The binder covered a broad, mostly helical surface of the DUF2785 domain-containing protein from Anaerolineae, where hydrophobic patches lay among charged side chains. It was a 73-residue minibinder with three helices.

Target sequence: MISYITQKRVTDTMNRVATTPQDDVNYLTDHMMEEQPVILEYLYRLDNLPFGFDEAIEFDENEREYILYIGIVVWKVLSESARPTSTVTWDDLFAVIANFEKQFVKLVKQGPGTATEAAIQFIEEHPEPELLRFITDAMRPRPDEPTFPPIRPEYHSIVSMVFQIILTAMLQPSKYN

Starting binder sequence: SLAEAVRRLLPLFAAVVEFLQNGPMARSPGLDPEEQRQRARLIRDFARDGFSSRRRDSSEEARERMREHFGDD

A model of the two together, with the target as the first chain:
């Protein structure tokens, strides 16, 4: 029987992160730095890293802060789960990207119908569907609040992809014991 | 290059986002509009407040800077 992380656990963690007492905010990010230094560095330097983008994307401070918030929630949900997670390395991130390319790029390039099939396959095979939805819902436009989410719409897919790379890397089984 | 691989994958993740937000796999809104706005406010408030000291955060200096920014309320 598969036991996925529930929507309630994702929502509860999101609220706890959002209400972190001021005295503990830097402790939370320091703890993430101890556990996942590569992920935190990737998120801090996303607009300056050649590994993620062909041309530099200059995210503004509001965008970077929102991106980091999403990353902290994902990390906290997984670190508090019963599923084992491993410390992610740069090689792990590169391997995830290479595996996505191997698995999906041919389907994406063949046209819209096969890109749709690739997306359905990615969704149906996803190991944590509520985290997948949290990431995509974080990019959902708010009709009554046009400045939210505080990420420019042309970058929503890129940011979503970055978090799917991170999530997939965190969920990889331990390579050694 | 790694940047080229990322760019080639982008249509996949655009489709994933579209499917989950608006397509046939979209979940019925689990939140009413007021809960949606409340969640959006929580995320925005954390994003504004949570990173003011992120530049050199490794010590008690970082904790003190956070207190100065947010106060002790």
């Amino acid at each position: 029987m598969i036991s996925y992380i529930t929507q309630k656990r994702v929502t509860d963690t999101m609220n706890r992160v959002a209400t972190t007492p001021q005295d503990d905010v830097n402790y939370l990010t320091d703890h993430m730095m101890e556990e996942q230094p590569v992920i935190l560095e990737y998120l801090y330097r996303l607009d300056n890293l050649p590994f993620g983008f062909d041309e530099a994307i200059e995210f503004d401070e509001n965008e970077r802060e929102y991106i980091l918030y999403i990353g902290i929630v994902v990390w906290k949900v997984l670190s508090e789960s019963a599923r084992p997670t491993s410390t992610v390395t740069w090689d792990d991130l590169f391997a995830v990207i290479a595996n996505f390319e191997k698995q999906f790029v041919k389907l994406v390039k063949q046209g819209p119908g096969t890109a749709t099939e690739a997306a359905i396959q990615f969704i149906e095979e996803h190991p944590e569907p509520e985290l997948l939805r949290f990431i995509t819902d974080a990019m959902r436009p708010r009709p009554d609040e046009p400045t939210f989410p505080p990420i420019r719409p042309e970058y929503h897919s890129i940011v979503s992809m970055v978090f799917q790379i991170i999530l997939t890397a965190m969920l990889q089984p331990s390579k050694y014991n | 290059s790694l940047a080229e691989a990322v760019r080639r994958l982008l249509p996949l993740f655009a489709a994933v986002v579209e499917f989950l937000q608006n397509g046939p796999m979209a979940r019925s809104p689990g939140l009413d509009p007021e809960e949606q706005r409340q969640r959006a406010r929580l995320i925005r408030d954390f994003a504004r407040d949570g990173f003011s000291s992120r530049r050199r955060d490794s010590s008690e200096e970082a904790r003190e800077r956070m207190r100065e920014h947010f106060g002790d309320d």

Every structure and outcome here reflects how a prediction model saw the interface, and none was measured in a laboratory.

In the starting design, binder helix 1 lay along target residues including F100, F104, F122, I123 and M161, while helix 2 met the target around M14, E65 and Y69. Each mutant was made from and compared with the current lead, initially this design.

F51->W ranked about the same and was not kept. In helix 2, the phenylalanine had rested against target E65 and L68. The larger tryptophan retained L68 and exchanged E65 for target T29 and Y44, suggesting that either aromatic ring could be accommodated.

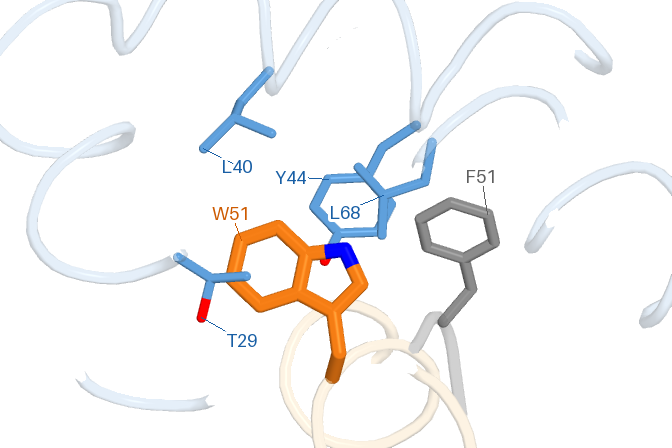
F51->W near target T29, L40, Y44 and L68, with the old side chain in gray (overlaid on the new pose), the new one in orange and target residues in blue. Throughout, dashed lines are the polar contacts of just the one model drawn; the text counts only contacts that most of the models share.

L12->Y was predicted to weaken binding. The helix 1 leucine had fitted against target F104, A118 and A119, whereas the mutant could not be placed with confidence. A longer, hydroxyl-bearing ring probably suited this compact nonpolar site poorly.

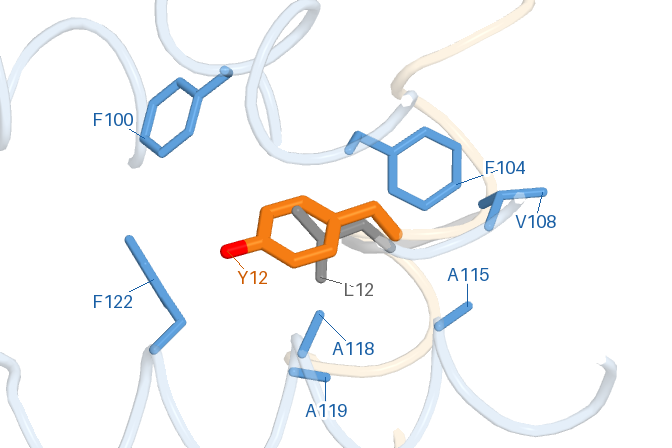
L12->Y among target F104, A118, A119 and F122.

A15->L was predicted to be harmless, but offered no advantage. The helix 1 alanine had only grazed target A115 and A119, and leucine made fuller contact with both. Elsewhere, binder R37 lost its salt bridge to target D144. The current lead kept alanine.

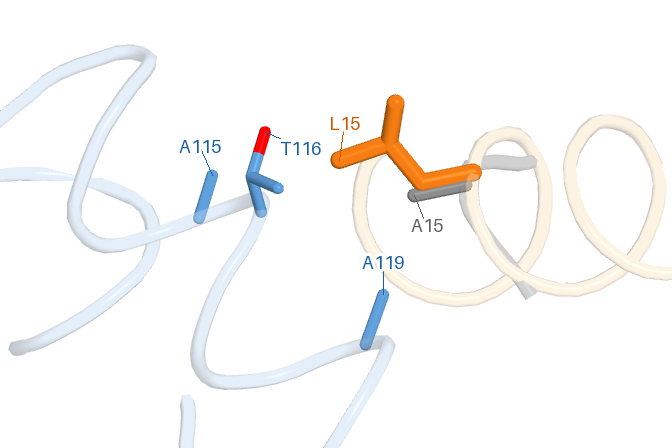
A15->L beside target A115, T116 and A119.

A47->N left the ranking essentially unchanged and was set aside. This helix 2 position switched its contact from target E65 to Y66, and binder F51 picked up target V25 and T29, without net benefit.

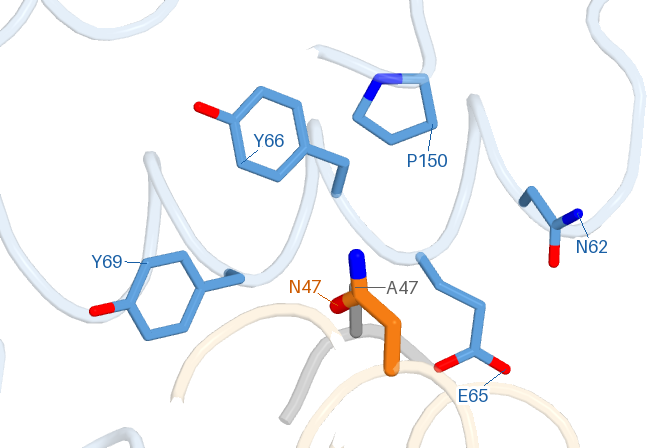
A47->N with target N62, E65, Y66 and Y69.

The F13->T mutant was less likely to bind, by the model. Phenylalanine had reached from helix 1 to target F100, F122, M161 and Q164, and without it no reliable pose emerged. Threonine was probably too small and polar for this largely hydrophobic pocket, and it also favors helices less.

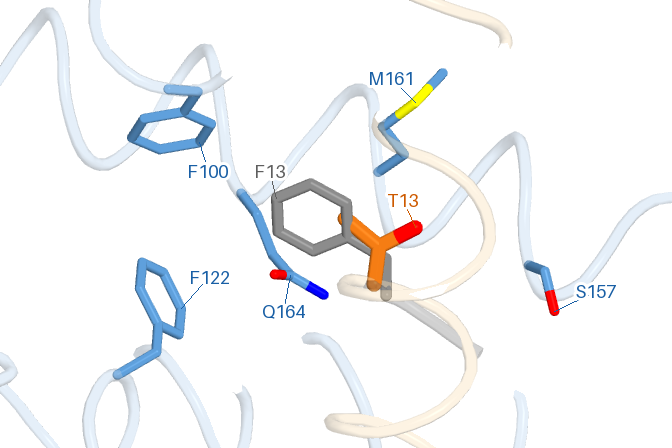
F13->T among target F100, F122, M161 and Q164.

L20->R ranked worse. This helix 1 leucine had nestled against target I123, L132 and T136, and the mutant's placement was uncertain. A long, charged side chain was plausibly a poor match for that mostly nonpolar patch.

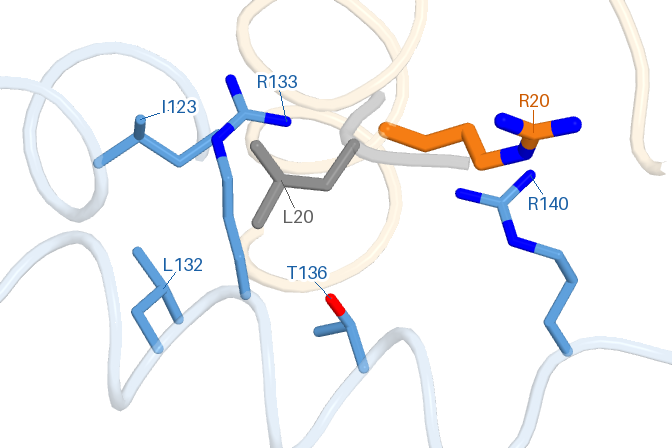
L20->R, overlaid on the earlier pose, near target I123, L132, R133 and T136.

S58->T made no appreciable difference to predicted binding. The loop serine had no consistent partner, while threonine touched target E41. That added contact apparently counted for little, and the starting design remained the current lead.

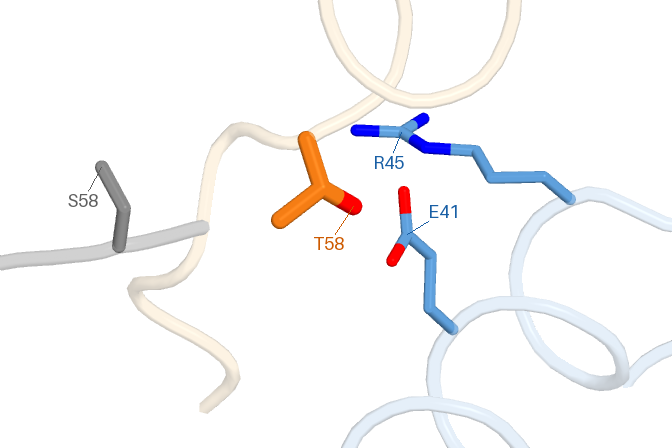
S58->T beside target E41 and R45, with the old binder overlaid on the new pose.

P29->Y was predicted to strengthen binding greatly. Proline, in the loop after helix 1, had made no lasting contact. Tyrosine lay against target Q7, V10, R133, F134 and D137, hydrogen-bonded to the side chain and backbone of target E130, and bonded to D137 through its own backbone. The binder also shifted, bringing its L31 against target I70 and drawing its M25 off target I123. A ring able to both pack and hydrogen-bond probably anchored the loop in this mixed polar and nonpolar site. The mutant became the current lead.

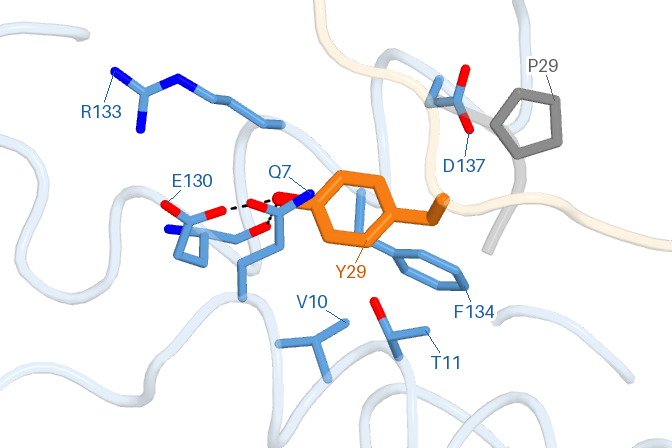
P29->Y among target Q7, V10, E130, R133, F134 and D137, with the old binder overlaid on the new pose.

L31->D ranked far worse than the new lead. In the same loop, leucine had contacted target M14, I70, F134, A138 and F148, with a backbone hydrogen bond to target R142. Aspartate held none of these, and the pose moved, consistent with the cost of putting a charge in a hydrophobic pocket.

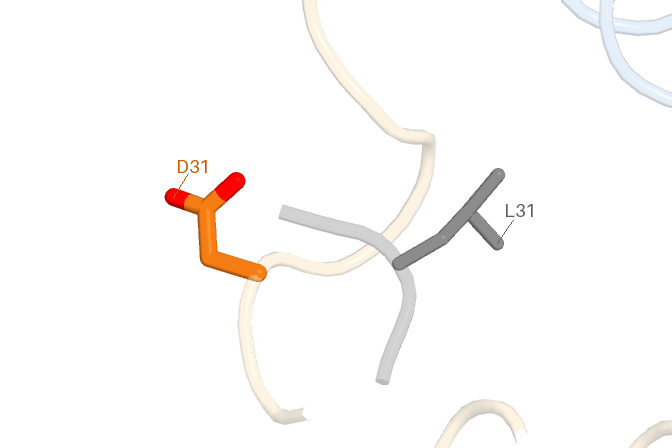
L31->D, with the old binder overlaid on the new pose and no target residue near enough to draw.

F19->L was predicted to impair binding. The helix 1 phenylalanine had touched target I120 and I123; leucine kept both and added T116 and A119. However, the binder shifted, and its L31 lost target I70, R142 and F148. Those losses in the loop may have outweighed the local gain.

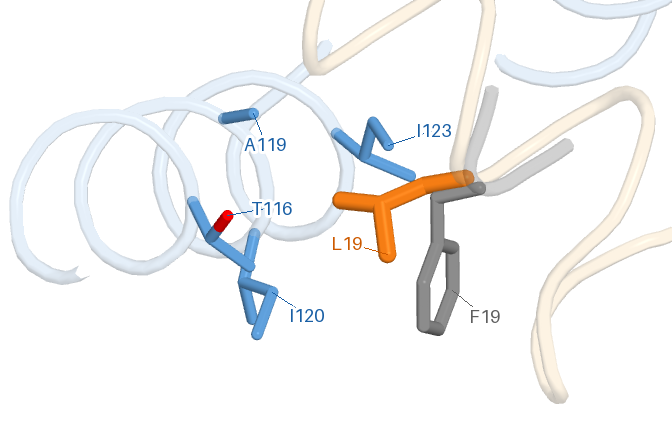
F19->L against target T116, A119, I120 and I123.

With R39->H, the model found binding much less likely. Like arginine, histidine at this helix 2 position hydrogen-bonded to the backbone of target A18 and T20, but its packing moved from target Y69 to T20. Binder R44 also left target Y44 and formed salt bridges with E61 and E65. Arginine's reach may have mattered, although these exchanges did not clearly account for so large a drop.

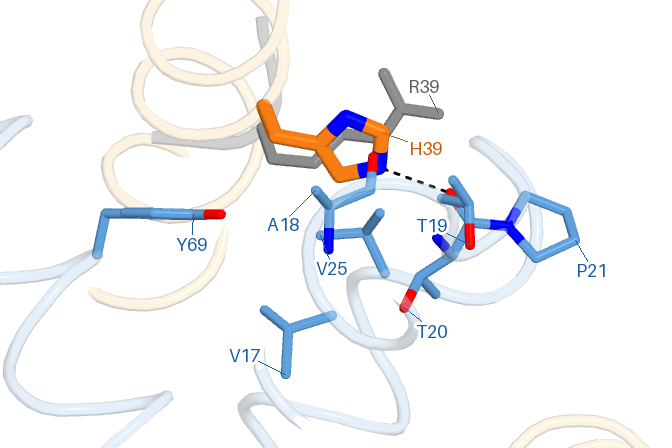
R39->H near target A18, T19, T20 and Y69.

R48->I was predicted to be very harmful. Both side chains reached from helix 2 to target Y44, but in the mutant binder R44 lost its hold on that tyrosine and binder L31 lost target I70. The branched isoleucine may have acted indirectly, by altering how the helix sat.

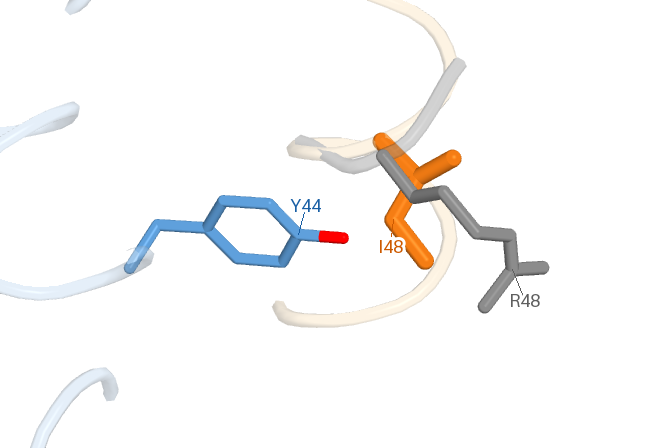
R48->I beside target Y44.

R37->L ranked far below the current lead. The helix 2 arginine had only brushed target E145, whereas leucine settled against target F148 and P150. Meanwhile, binder L31 lost target I70 and R142, and binder Q36 lost target Y66. The new hydrophobic contact apparently did not compensate for these losses or for the missing charge.

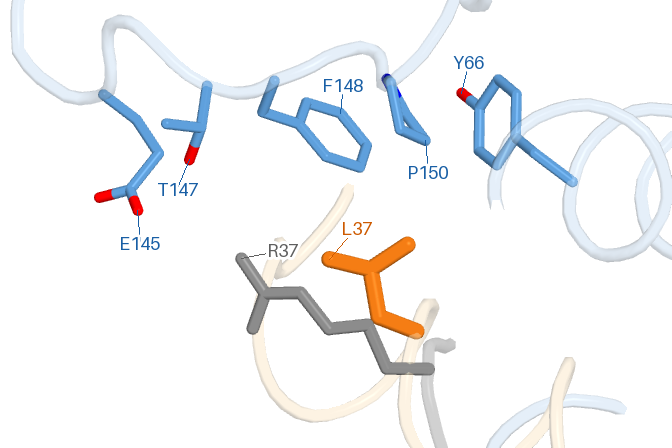
R37->L with target Y66, E145, F148 and P150.

L20->Y was predicted to weaken binding sharply. Tyrosine preserved leucine's contacts with target I123, L132 and T136 and added R133. Yet binder V16 parted from target F122 and I123, and binder Q21 lost its hydrogen bond to the backbone of target T136. Together with the arginine mutant, this suggested a site with little tolerance for larger, more polar side chains.

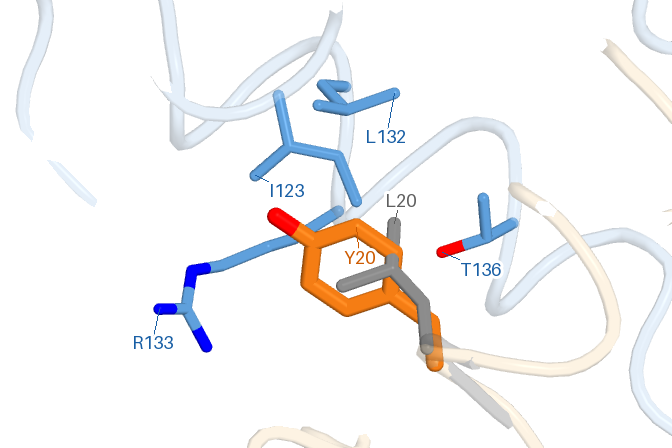
L20->Y against target I123, L132, R133 and T136.

For Q38->M, the prediction was weaker binding. Glutamine in helix 2 had made glancing contact with target Q22, and methionine found no stable partner. Binder L31 again lost target I70 and R142, though the local contacts did not explain why.

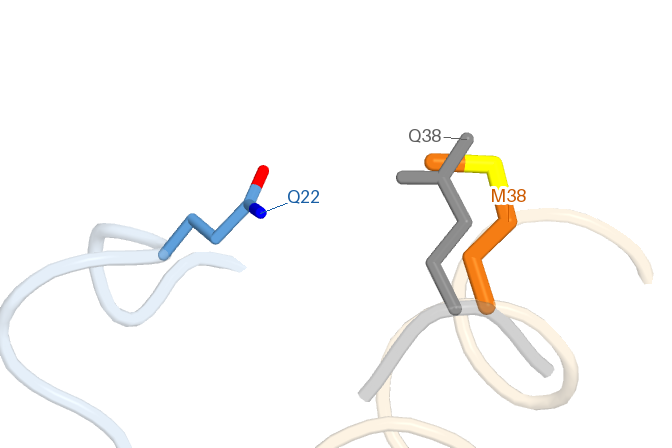
Q38->M near target Q22.

R37->P was predicted to impair binding severely. Arginine's marginal contact with target E145 disappeared, binder Q36 lost target Y66, and binder R39 lost its hydrogen bond to target T20. Proline may have distorted helix 2, but since leucine also fared badly, a positive charge near the target's acidic loop may itself have been useful.

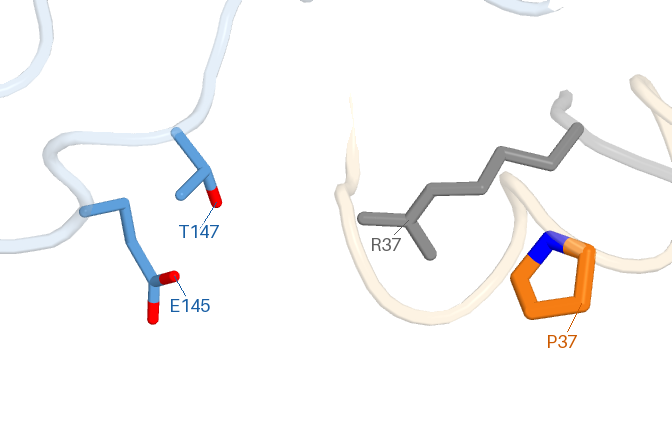
R37->P near target E145 and T147.

R65->A was predicted to improve binding and was carried forward. In helix 3, arginine had lain against target W90, D91 and F94, while alanine touched only the two aromatic residues. Binder R54 gained a salt bridge to target D30, and binder R56 gained contacts with target P37 and R45. A small, helix-favoring residue may have let this end of the binder settle better on the aromatic patch.

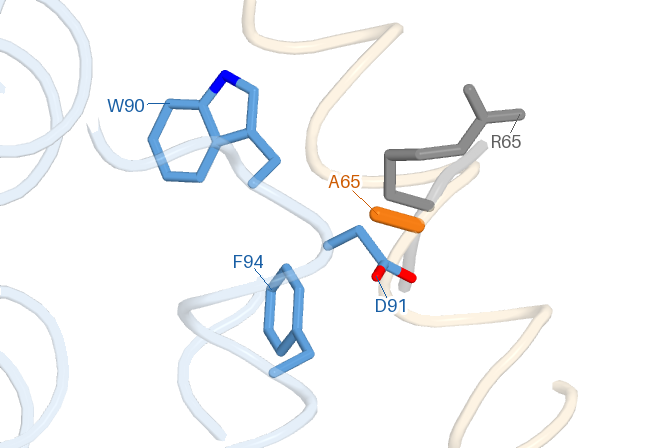
R65->A against target W90, D91 and F94.

The best design carried P29->Y + R65->A. It ranked far better than the start, and its interface was predicted with confidence.

Final binder sequence: SLAEAVRRLLPLFAAVVEFLQNGPMARSYGLDPEEQRQRARLIRDFARDGFSSRRRDSSEEAREAMREHFGDD

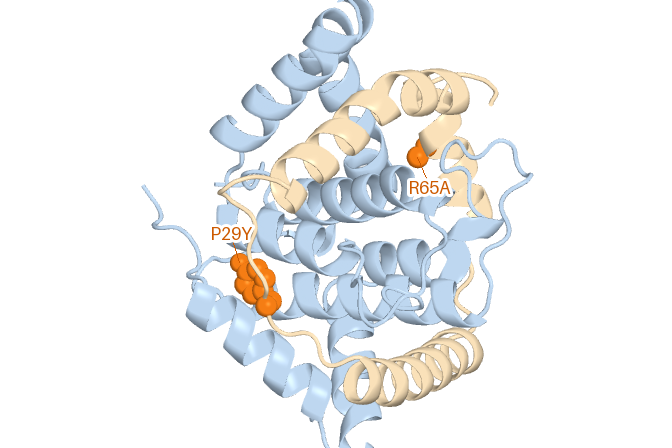
The final complex, with the target in pale blue, the binder in pale orange and the side chains from P29->Y + R65->A as orange spheres.

Overall, the predictions favored a closely fitted hydrophobic face on binder helix 1: leucine at 12 and 20 and phenylalanine at 13 and 19, facing the target surface around F100, F104, F122 and I123. In the following loop, they favored tyrosine at 29, packing and hydrogen-bonding around target E130 to D137, and leucine at 31 in the pocket formed by target M14, I70 and F148. Helix 2 ranked best with arginine retained at 37, 39 and 48 and glutamine at 38, even where direct contact was slight. Helix 3 did better with a small alanine at 65 against target W90 and F94. Binder positions 15, 47, 51 and 58 each tolerated the one substitution tried in the starting design.

The predictions argued against charged or polar side chains at the hydrophobic anchors, larger residues at 12 or 20, and replacing the tested helix 2 arginines with shorter, uncharged residues. Extra contact at one position did not by itself improve predicted binding, particularly when the binder's loop or helix 1 lost packing in exchange.